Scientist: The target is a DUF1905 domain-containing protein from Bacteroidota.

Target sequence: MFTFKAVIHKYEKNAEKTGWSFIYIPIDVSEALEPGNKKGFRVKGALDNFPIEGVSLIPVGGGEFIMPINATMRKGTHKATGSTLTVRIEIDPKEYILNSDFILCLEDVPRAYAYFKSLTRSHQNYFSKWIDAAKTELTKSKRITQSIQALSMELGYSEMMRMNKGNKF

Starting minibinder: MLSFEERYLIFARKARERFPGISEDNIFALIDVVDQFIGDEEFDEEEMKEVTDSFLDFIEFYRGNGDLDLLQ

A model of the two together, with the target as the first chain:
């Protein structure tokens, strides 16, 4: 667990509804968290007394990273741009867990499962995130069916979405 | 307002226009990042286009690794 103070910054350019709030992660902290890593990684801990988990650190060059500071974090800390946070973080090793119902269904459709396994982990995770985003079990089941149908045709997520928009199953 | 699918399609199209040759994996990584900034906020179609353009401006400004290879 590493502790440091950071000021909330905001990037604004030609955006009427949005600005991008973030903090810098000092190089000595990011090197201690994951030595030699130049790609994004996830952390857990707290901002002041507000708990955080699964938060991505984004590389910005020179060994520096930034952490997104969203509205929930600002509300939970009662802080805004220009305020200082006391940050306590450590590596969050938690990986995305693929939806178990989806995997069970894939196991019953060998062609779809073989193609799914040939995709990158990021791509596999995105199918599962889409399924998990369903607010009802009915929609979840429909998304599983659509995914397996697309994967049986060796279509990725982008291709499935374009096909759904242009044609109905 | 926008479905999960519609948001993806808007974001992916604009990302490919801004960064020709961007990989599918990098698009998925960028979506995860924008979702962390946005949280639970909902947008209509025109708002999502504006938000996406603004986010891609922000990423281009902070492009430290040069190739947007954020995650695997």
């Amino acid at each position: 667990m590493f502790t440091f103070k950071a000021v909330i910054h905001k990037y604004e350019k030609n955006a009427e509804k949005t600005g991008w709030s973030f903090i810098y992660i000092p190089i000595d902290v990011s090197e201690a968290l994951e030595p030699g890593n130049k790609k994004g990684f996830r952390v857990k801990g707290a901002l002041d007394n507000f708990p955080i988990e699964g938060v991505s650190l984004i590389p910005v060059g020179g060994g520096e990273f930034i952490m997104p500071i969203n509205a929930t974090m600002r509300k939970g800390t009662h802080k805004a741009t220009g305020s200082t946070l006391t940050v306590r973080i450590e590596i969050d090793p938690k990986e995305y867990i693929l939806n178990s119902d989806f995997i069970l269904c894939l196991e019953d459709v060998p062609r779809a499962y073989a193609y799914f396994k040939s995709l990158t982990r990021s791509h596999q995770n995105y199918f599962s995130k889409w399924i998990d985003a369903a607010k009802t079990e009915l929609t979840k089941s429909k998304r599983i069916t659509q995914s397996i149908q697309a994967l049986s045709m060796e279509l990725g997520y982008s291709e499935m979405m374009r096909m759904n928009k242009g044609n109905k199953f | 307002m926008l479905s999960f699918e519609e948001r993806y399609l808007i974001f992916a199209r604009k990302a490919r226009e801004r960064f020709p040759g961007i990989s599918e994996d990098n698009i998925f990584a960028l979506i995860d990042v924008v979702d962390q900034f946005i949280g639970d906020e909902e947008f209509d179609e025109e708002e999502m286009k504006e938000v996406t353009d603004s986010f891609l401006d922000f990423i281009e400004f902070y492009r430290g690794n040069g190739d947007l290879d954020l995650l695997q």

Colleague: All structures and changes in binding here are predictions, not measurements.

Scientist: What does E24D do in the binder's second helix?

Colleague: It is predicted to be helpful and becomes the running best. Asp24 keeps the hydrogen bond Glu24 makes to target Ser158. The shorter side chain may hold the same acidic group in place with less flexibility to lose.

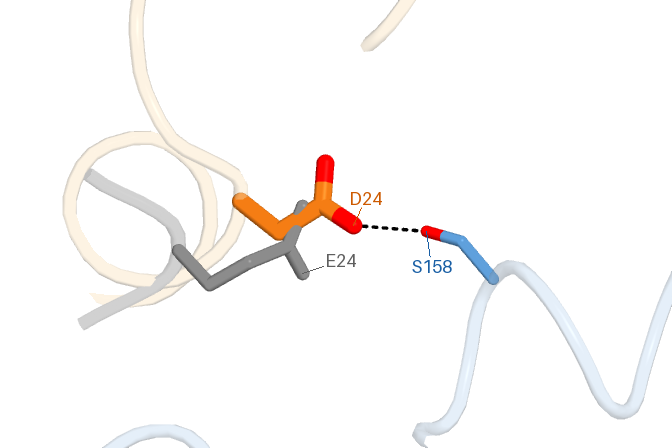
E24D beside target Ser158, with the old side chain gray, the new one orange and the target blue. These views use one predicted model apiece and draw its polar contacts as dashes; the discussion ignores those that don't recur across predictions.

Scientist: And F37M/L70N, in helix 2 and the tail?

Colleague: That scores level with the running best, which stays. Met37 retains target Trp20 but loses the phenyl ring's contact with target Pro68. Binder Asn70 preserves a backbone hydrogen bond to target Gly40 and adds contact with Lys39 beside it. A loss and a gain might cancel.

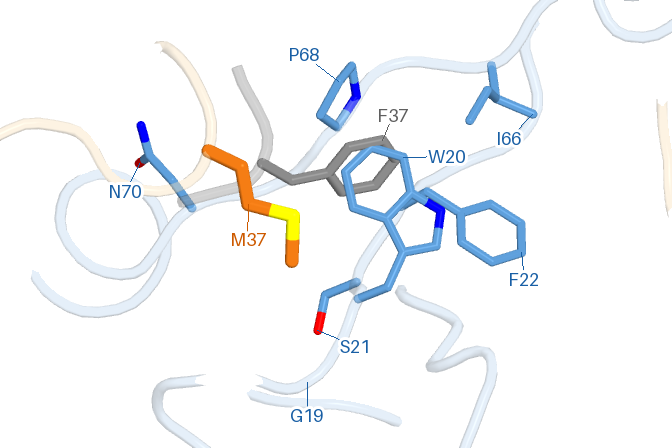
F37M near target Trp20 and Pro68.

Scientist: How about E5Y/L71F, in helix 1 and the tail?

Colleague: The pair is predicted to bind more weakly. Binder Glu5 hydrogen-bonds to target Trp130 and forms a salt bridge with target Arg143, whereas uncharged Tyr5 rests against target Met161. The tail residue shifts from target Pro59 to Gly40. Either mutation could be responsible.

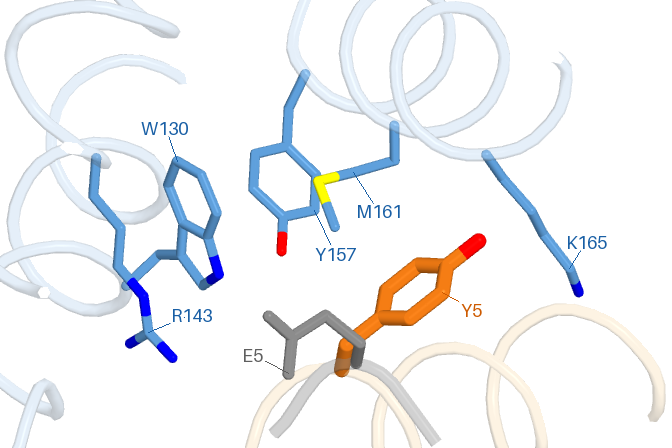
E5Y among target Trp130, Arg143 and Met161.

Scientist: What happens with E5A/F55Y/D69H?

Colleague: It scores below the running best. Binder Ala5 cannot make glutamate's polar bonds, a plausible cost, though not isolated here. In helix 3, Tyr55 still lies against target Trp20, while the tail's His69 gives up only a faint contact with target Lys39.

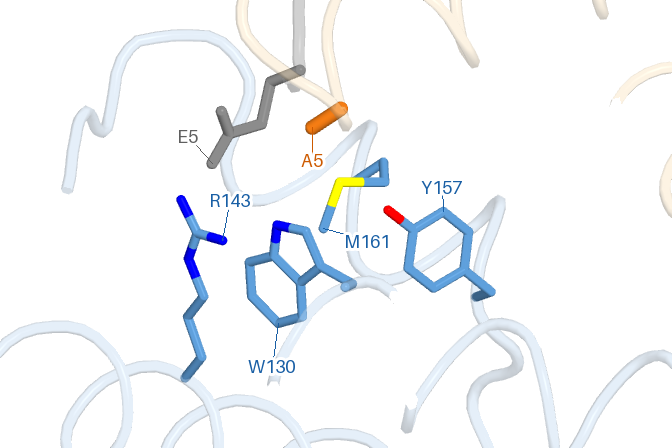
E5A facing target Trp130 and Arg143.

Scientist: What about F61K alone, in helix 3?

Colleague: It is predicted to be harmless, but brings no gain and is not kept. Lysine meets target Tyr11 as phenylalanine does, perhaps by laying its hydrocarbon stem along the ring.

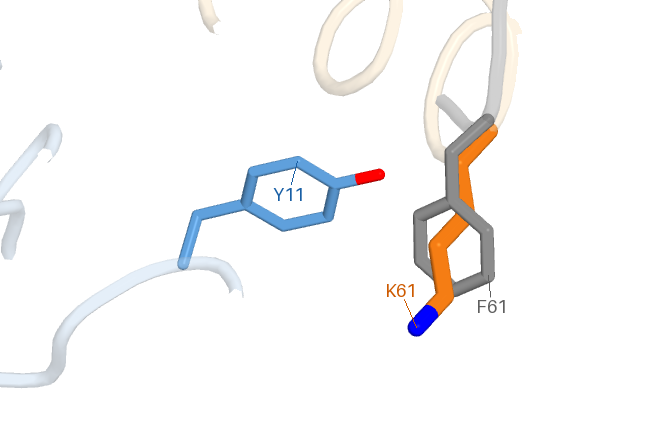
F61K next to target Tyr11.

Scientist: And V51L, earlier in that helix?

Colleague: Predicted binding is about the same, so valine stays. Binder Val51 touches target Thr18 and Trp20, while Leu51 keeps only Thr18. A longer hydrophobic side chain does not necessarily cover more of the target.

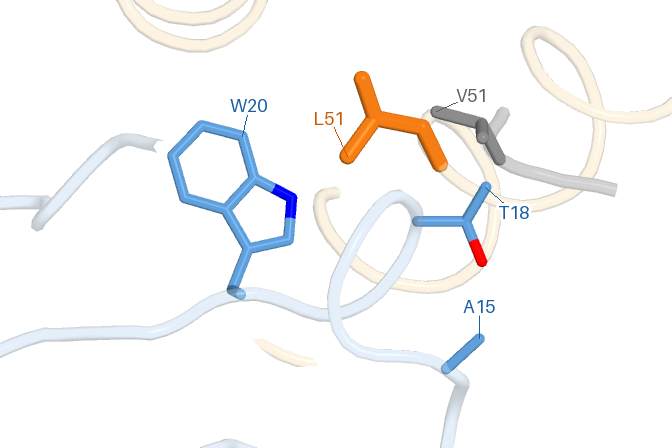
V51L near target Thr18 and Trp20.

Scientist: How does F4I/L70N fare?

Colleague: It scores above the running best, and both mutations carry forward. In helix 1, Ile4 occupies phenylalanine's place against target Tyr126, Lys129, Trp130 and Ala133, adding a hydrogen bond from its backbone to Tyr126. Binder Asn70 again adds target Lys39 to leucine's contacts. A polar residue may suit that lysine-bearing loop, but neither mutation can take sole credit.

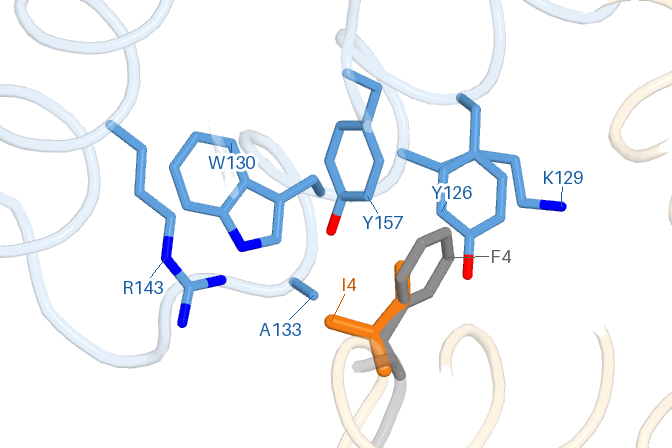
F4I among target Tyr126, Lys129, Trp130 and Ala133.

Scientist: What does F61K do on this background?

Colleague: Here it is predicted to be harmful. Contact with target Tyr11 persists, so the local picture does not explain the result. Farther away, binder Ile4 loses target Ala133, and hydrogen bonds to target Ser122 and Tyr96 disappear, although others form.

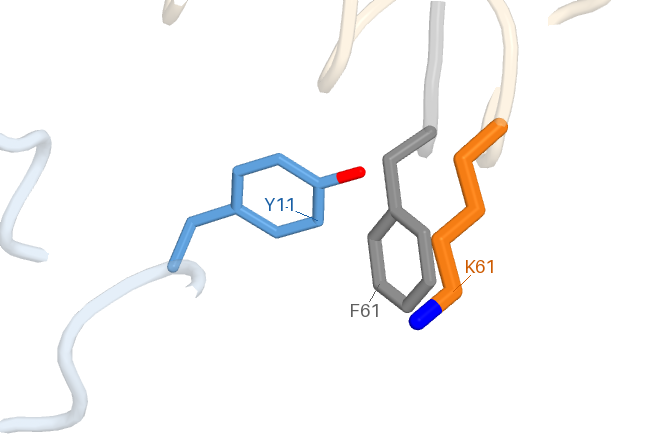
F61K alongside target Tyr11.

Scientist: And the combination I4F/F61K/R63V?

Colleague: This design is predicted to bind more tightly and becomes the running best. Binder Phe4 returns to its original patch, and Lys61 still meets target Tyr11. Late in helix 3, Val63 gives up arginine's hydrogen bond to the backbone of target Pro59, while binder Asn70 and Leu71 settle against that proline. Removing arginine may make room for the tail, though no design tests R63V alone.

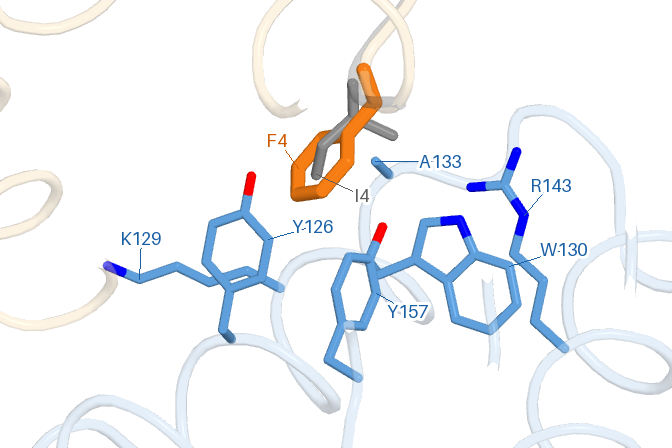
I4F facing target Tyr126, Lys129, Trp130 and Ala133.

Scientist: What comes of D32M/N70Q/L71I?

Colleague: Weaker binding is predicted. In helix 2, Met32 trades aspartate's salt bridge with target Lys129 for packing against that lysine and nearby tyrosines. Binder Gln70 shifts from target Lys38 to Lys39, and Ile71 adds target Ile58. The extra packing may not repay the lost charge pair.

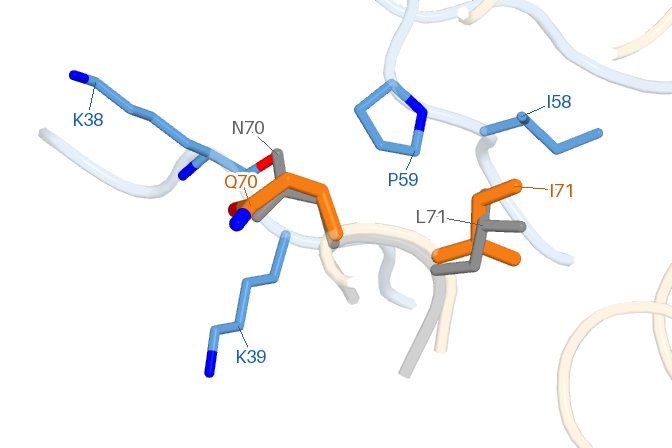
N70Q/L71I near target Lys38, Lys39, Ile58 and Pro59.

Scientist: How about F37L/F55D/Y62I, across helices 2 and 3?

Colleague: It scores far below the running best. Binder Leu37 keeps target Trp20 but loses Ile58 and Pro68. Binder Asp55 replaces packing against Trp20 with a hydrogen bond, and Ile62 leaves target Tyr11 and Phe22 for Val60. Stripping these aromatic rings from a hydrophobic surface while introducing a charge is probably costly.

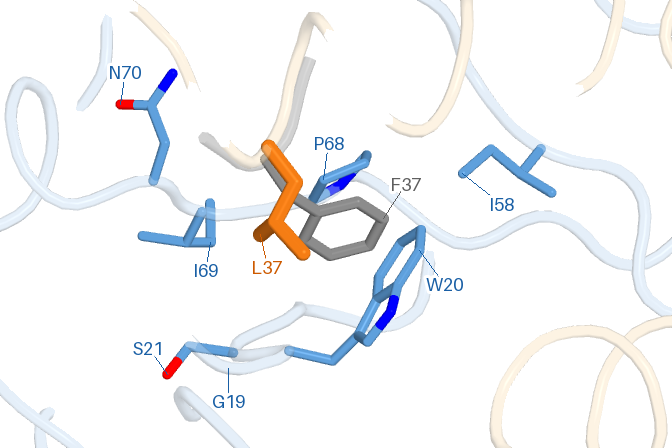
F37L among target Trp20, Ile58 and Pro68.

Scientist: And F28W/F37R, both in helix 2?

Colleague: Together they are predicted to be very harmful. Binder Trp28 keeps phenylalanine's partners, target Ser122, His123, Tyr126 and Tyr157. Binder Arg37 hydrogen-bonds to the target backbone around Lys17, but loses target Ile58 and Pro68 and approaches the like charge of target Arg74. That makes arginine the likelier culprit, without clearing the bulkier tryptophan.

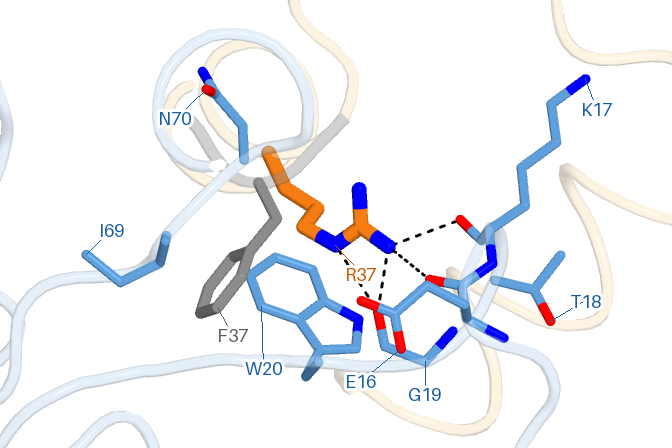
F37R beside target Glu16, Lys17, Gly19 and Trp20.

Scientist: What is the result for E5T/V33A/S54V?

Colleague: It is predicted to bind more weakly. Binder Thr5 loses glutamate's bonds to target Trp130 and Arg143, and Ala33, in helix 2, hardly reaches valine's partner, target Ile58. In helix 3, Val54 gains target Tyr11 but lacks the hydroxyl that lets serine hydrogen-bond to target Trp20. Any of these losses could matter.

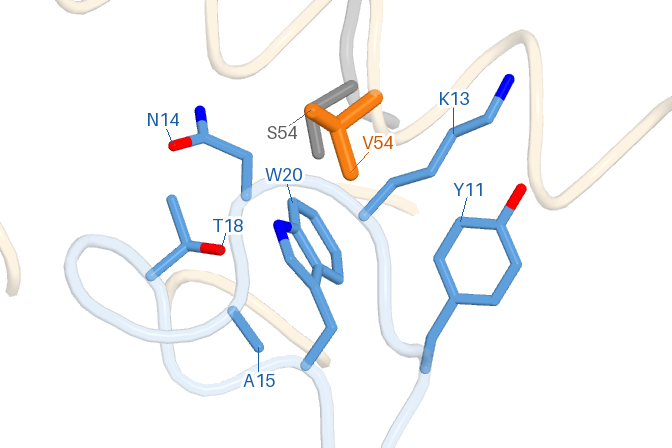
S54V near target Tyr11 and Trp20.

Scientist: What about S54V/F55L/Y62F, all in helix 3?

Colleague: That design scores below the running best. Binder Val54 leaves target Trp20 for Tyr11, while Leu55 stays against the tryptophan. Binder Phe62 keeps target Tyr11 and Phe22 and adds Val60. The missing serine hydrogen bond is again a suspect, as is the ring lost at position 55.

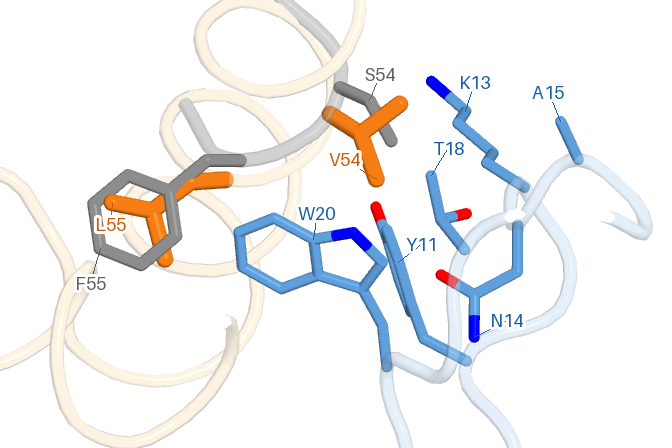
S54V/F55L beside target Tyr11, Thr18 and Trp20.

Scientist: What does I31A do in helix 2?

Colleague: It is predicted to bind much more weakly. Alanine still touches target Tyr126, but offers far less hydrophobic surface than isoleucine. Nearby, binder Asp24 and Asp25 lose hydrogen bonds to target Ser158 and His123, respectively. Isoleucine's bulk may both cover the tyrosine and help seat the helix.

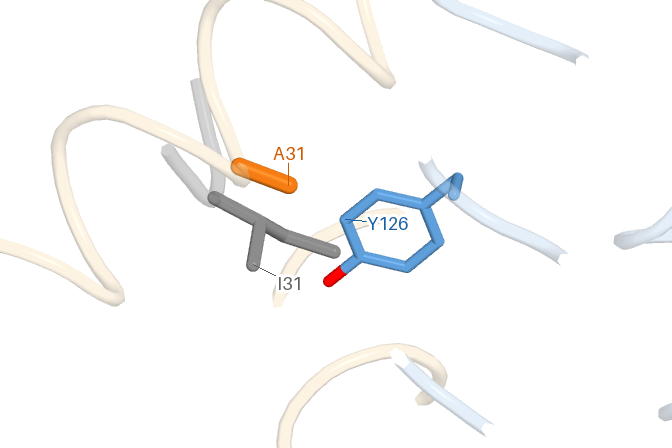
I31A against target Tyr126.

Scientist: How does D32A/Y62F/L71E compare?

Colleague: It scores far below the running best. Binder Ala32 loses the salt bridge to target Lys129, and Phe62 this time keeps target Tyr11 without Phe22. Binder Glu71 leaves target Pro59, whose nonpolar ring probably suits leucine better. The losses span separate parts of the interface and may add up.

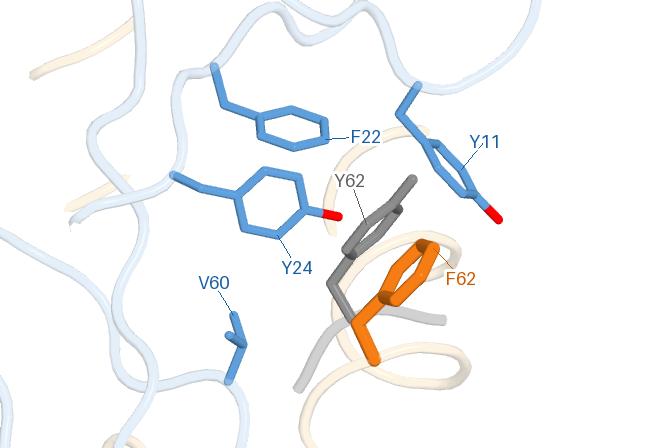
Y62F among target Tyr11, Phe22, Tyr24 and Val60.

Scientist: And E47W/S54I, in helix 3?

Colleague: The pair is predicted to be harmful. Binder Trp47 lies against target Lys17 but cannot replace glutamate's salt bridge. Binder Ile54 touches target Tyr11, Asn14 and Trp20 without serine's hydrogen bond. Both exchange a specific polar interaction for bulk, apparently a poor trade here.

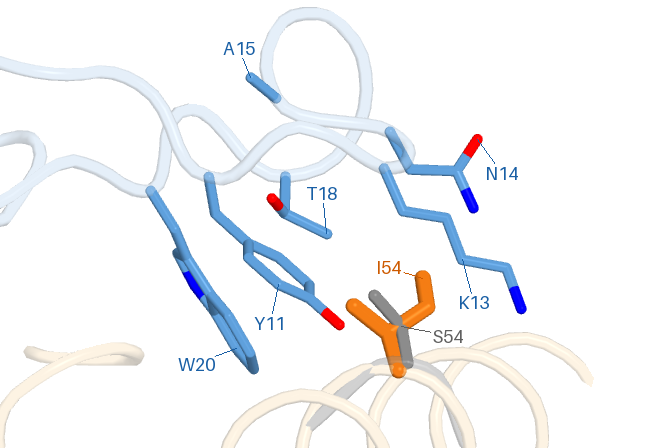
S54I near target Tyr11, Asn14 and Trp20.

Scientist: What happens with Y8F/Q36I/V51Y, one in each helix?

Colleague: It scores below the running best. Binder Phe8 lacks the hydroxyl that bonds to target Ser158. Binder Ile36 retains glutamine's packing but loses its hydrogen bonds to the target backbone at Gly54 and Ser56, and Tyr51 moves from target Trp20 to Thr18. The lost hydrogen bonds are a plausible cause.

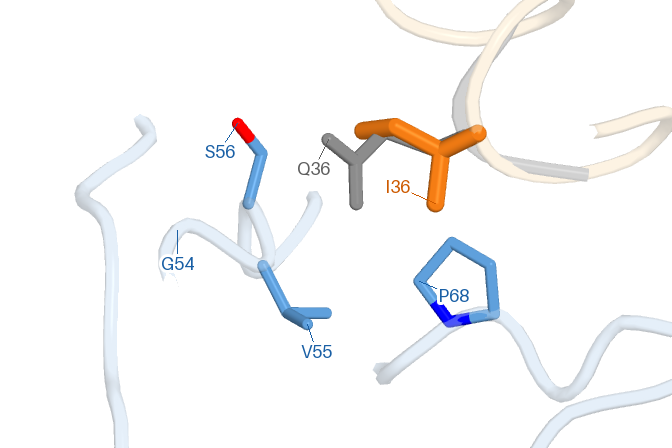
Q36I beside target Gly54, Ser56 and Pro68.

Scientist: Which design is best overall?

Colleague: The one carrying E24D/F61K/R63V/L70N relative to the start. It is predicted to bind much more tightly than the starting design, and its interface is modelled with confidence.

Final sequence: MLSFEERYLIFARKARERFPGISDDNIFALIDVVDQFIGDEEFDEEEMKEVTDSFLDFIEKYVGNGDLDNLQ

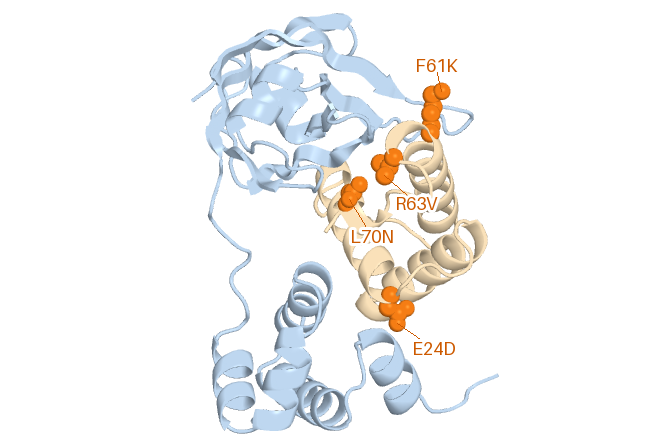
The whole final complex, with the target pale blue, the binder pale orange and the side chains of E24D/F61K/R63V/L70N as orange spheres.

Scientist: So what does this target want from a binder?

Colleague: The predictions favor hydrophobic coverage of two regions. Binder Phe4, Phe28 and Ile31 cover the target's helical patch around Tyr126, with the clearest evidence for bulk at position 31. Binder Phe37, Phe55, Phe58 and Tyr62 bring aromatic rings to the surface around target Trp20, Tyr11 and Phe22.

Around those regions, they favor matched polar groups: binder Glu5, Asp32 and Glu47 opposite target Arg143, Lys129 and Lys17; binder Tyr8 and Asp24 at target Ser158; binder Gln36 along the target's strand backbone; and binder Ser54 at target Trp20. The preferred tail pairs polar Asn70 with nonpolar Leu71, while the effect of lysine at binder position 61 depends on the accompanying mutations.

They disfavor shrinking binder Ile31 to alanine, putting charges at positions 37 or 55, and replacing salt bridges or those hydrogen bonds with hydrophobic contact, although the last two lessons are inferred from mutations made in combination.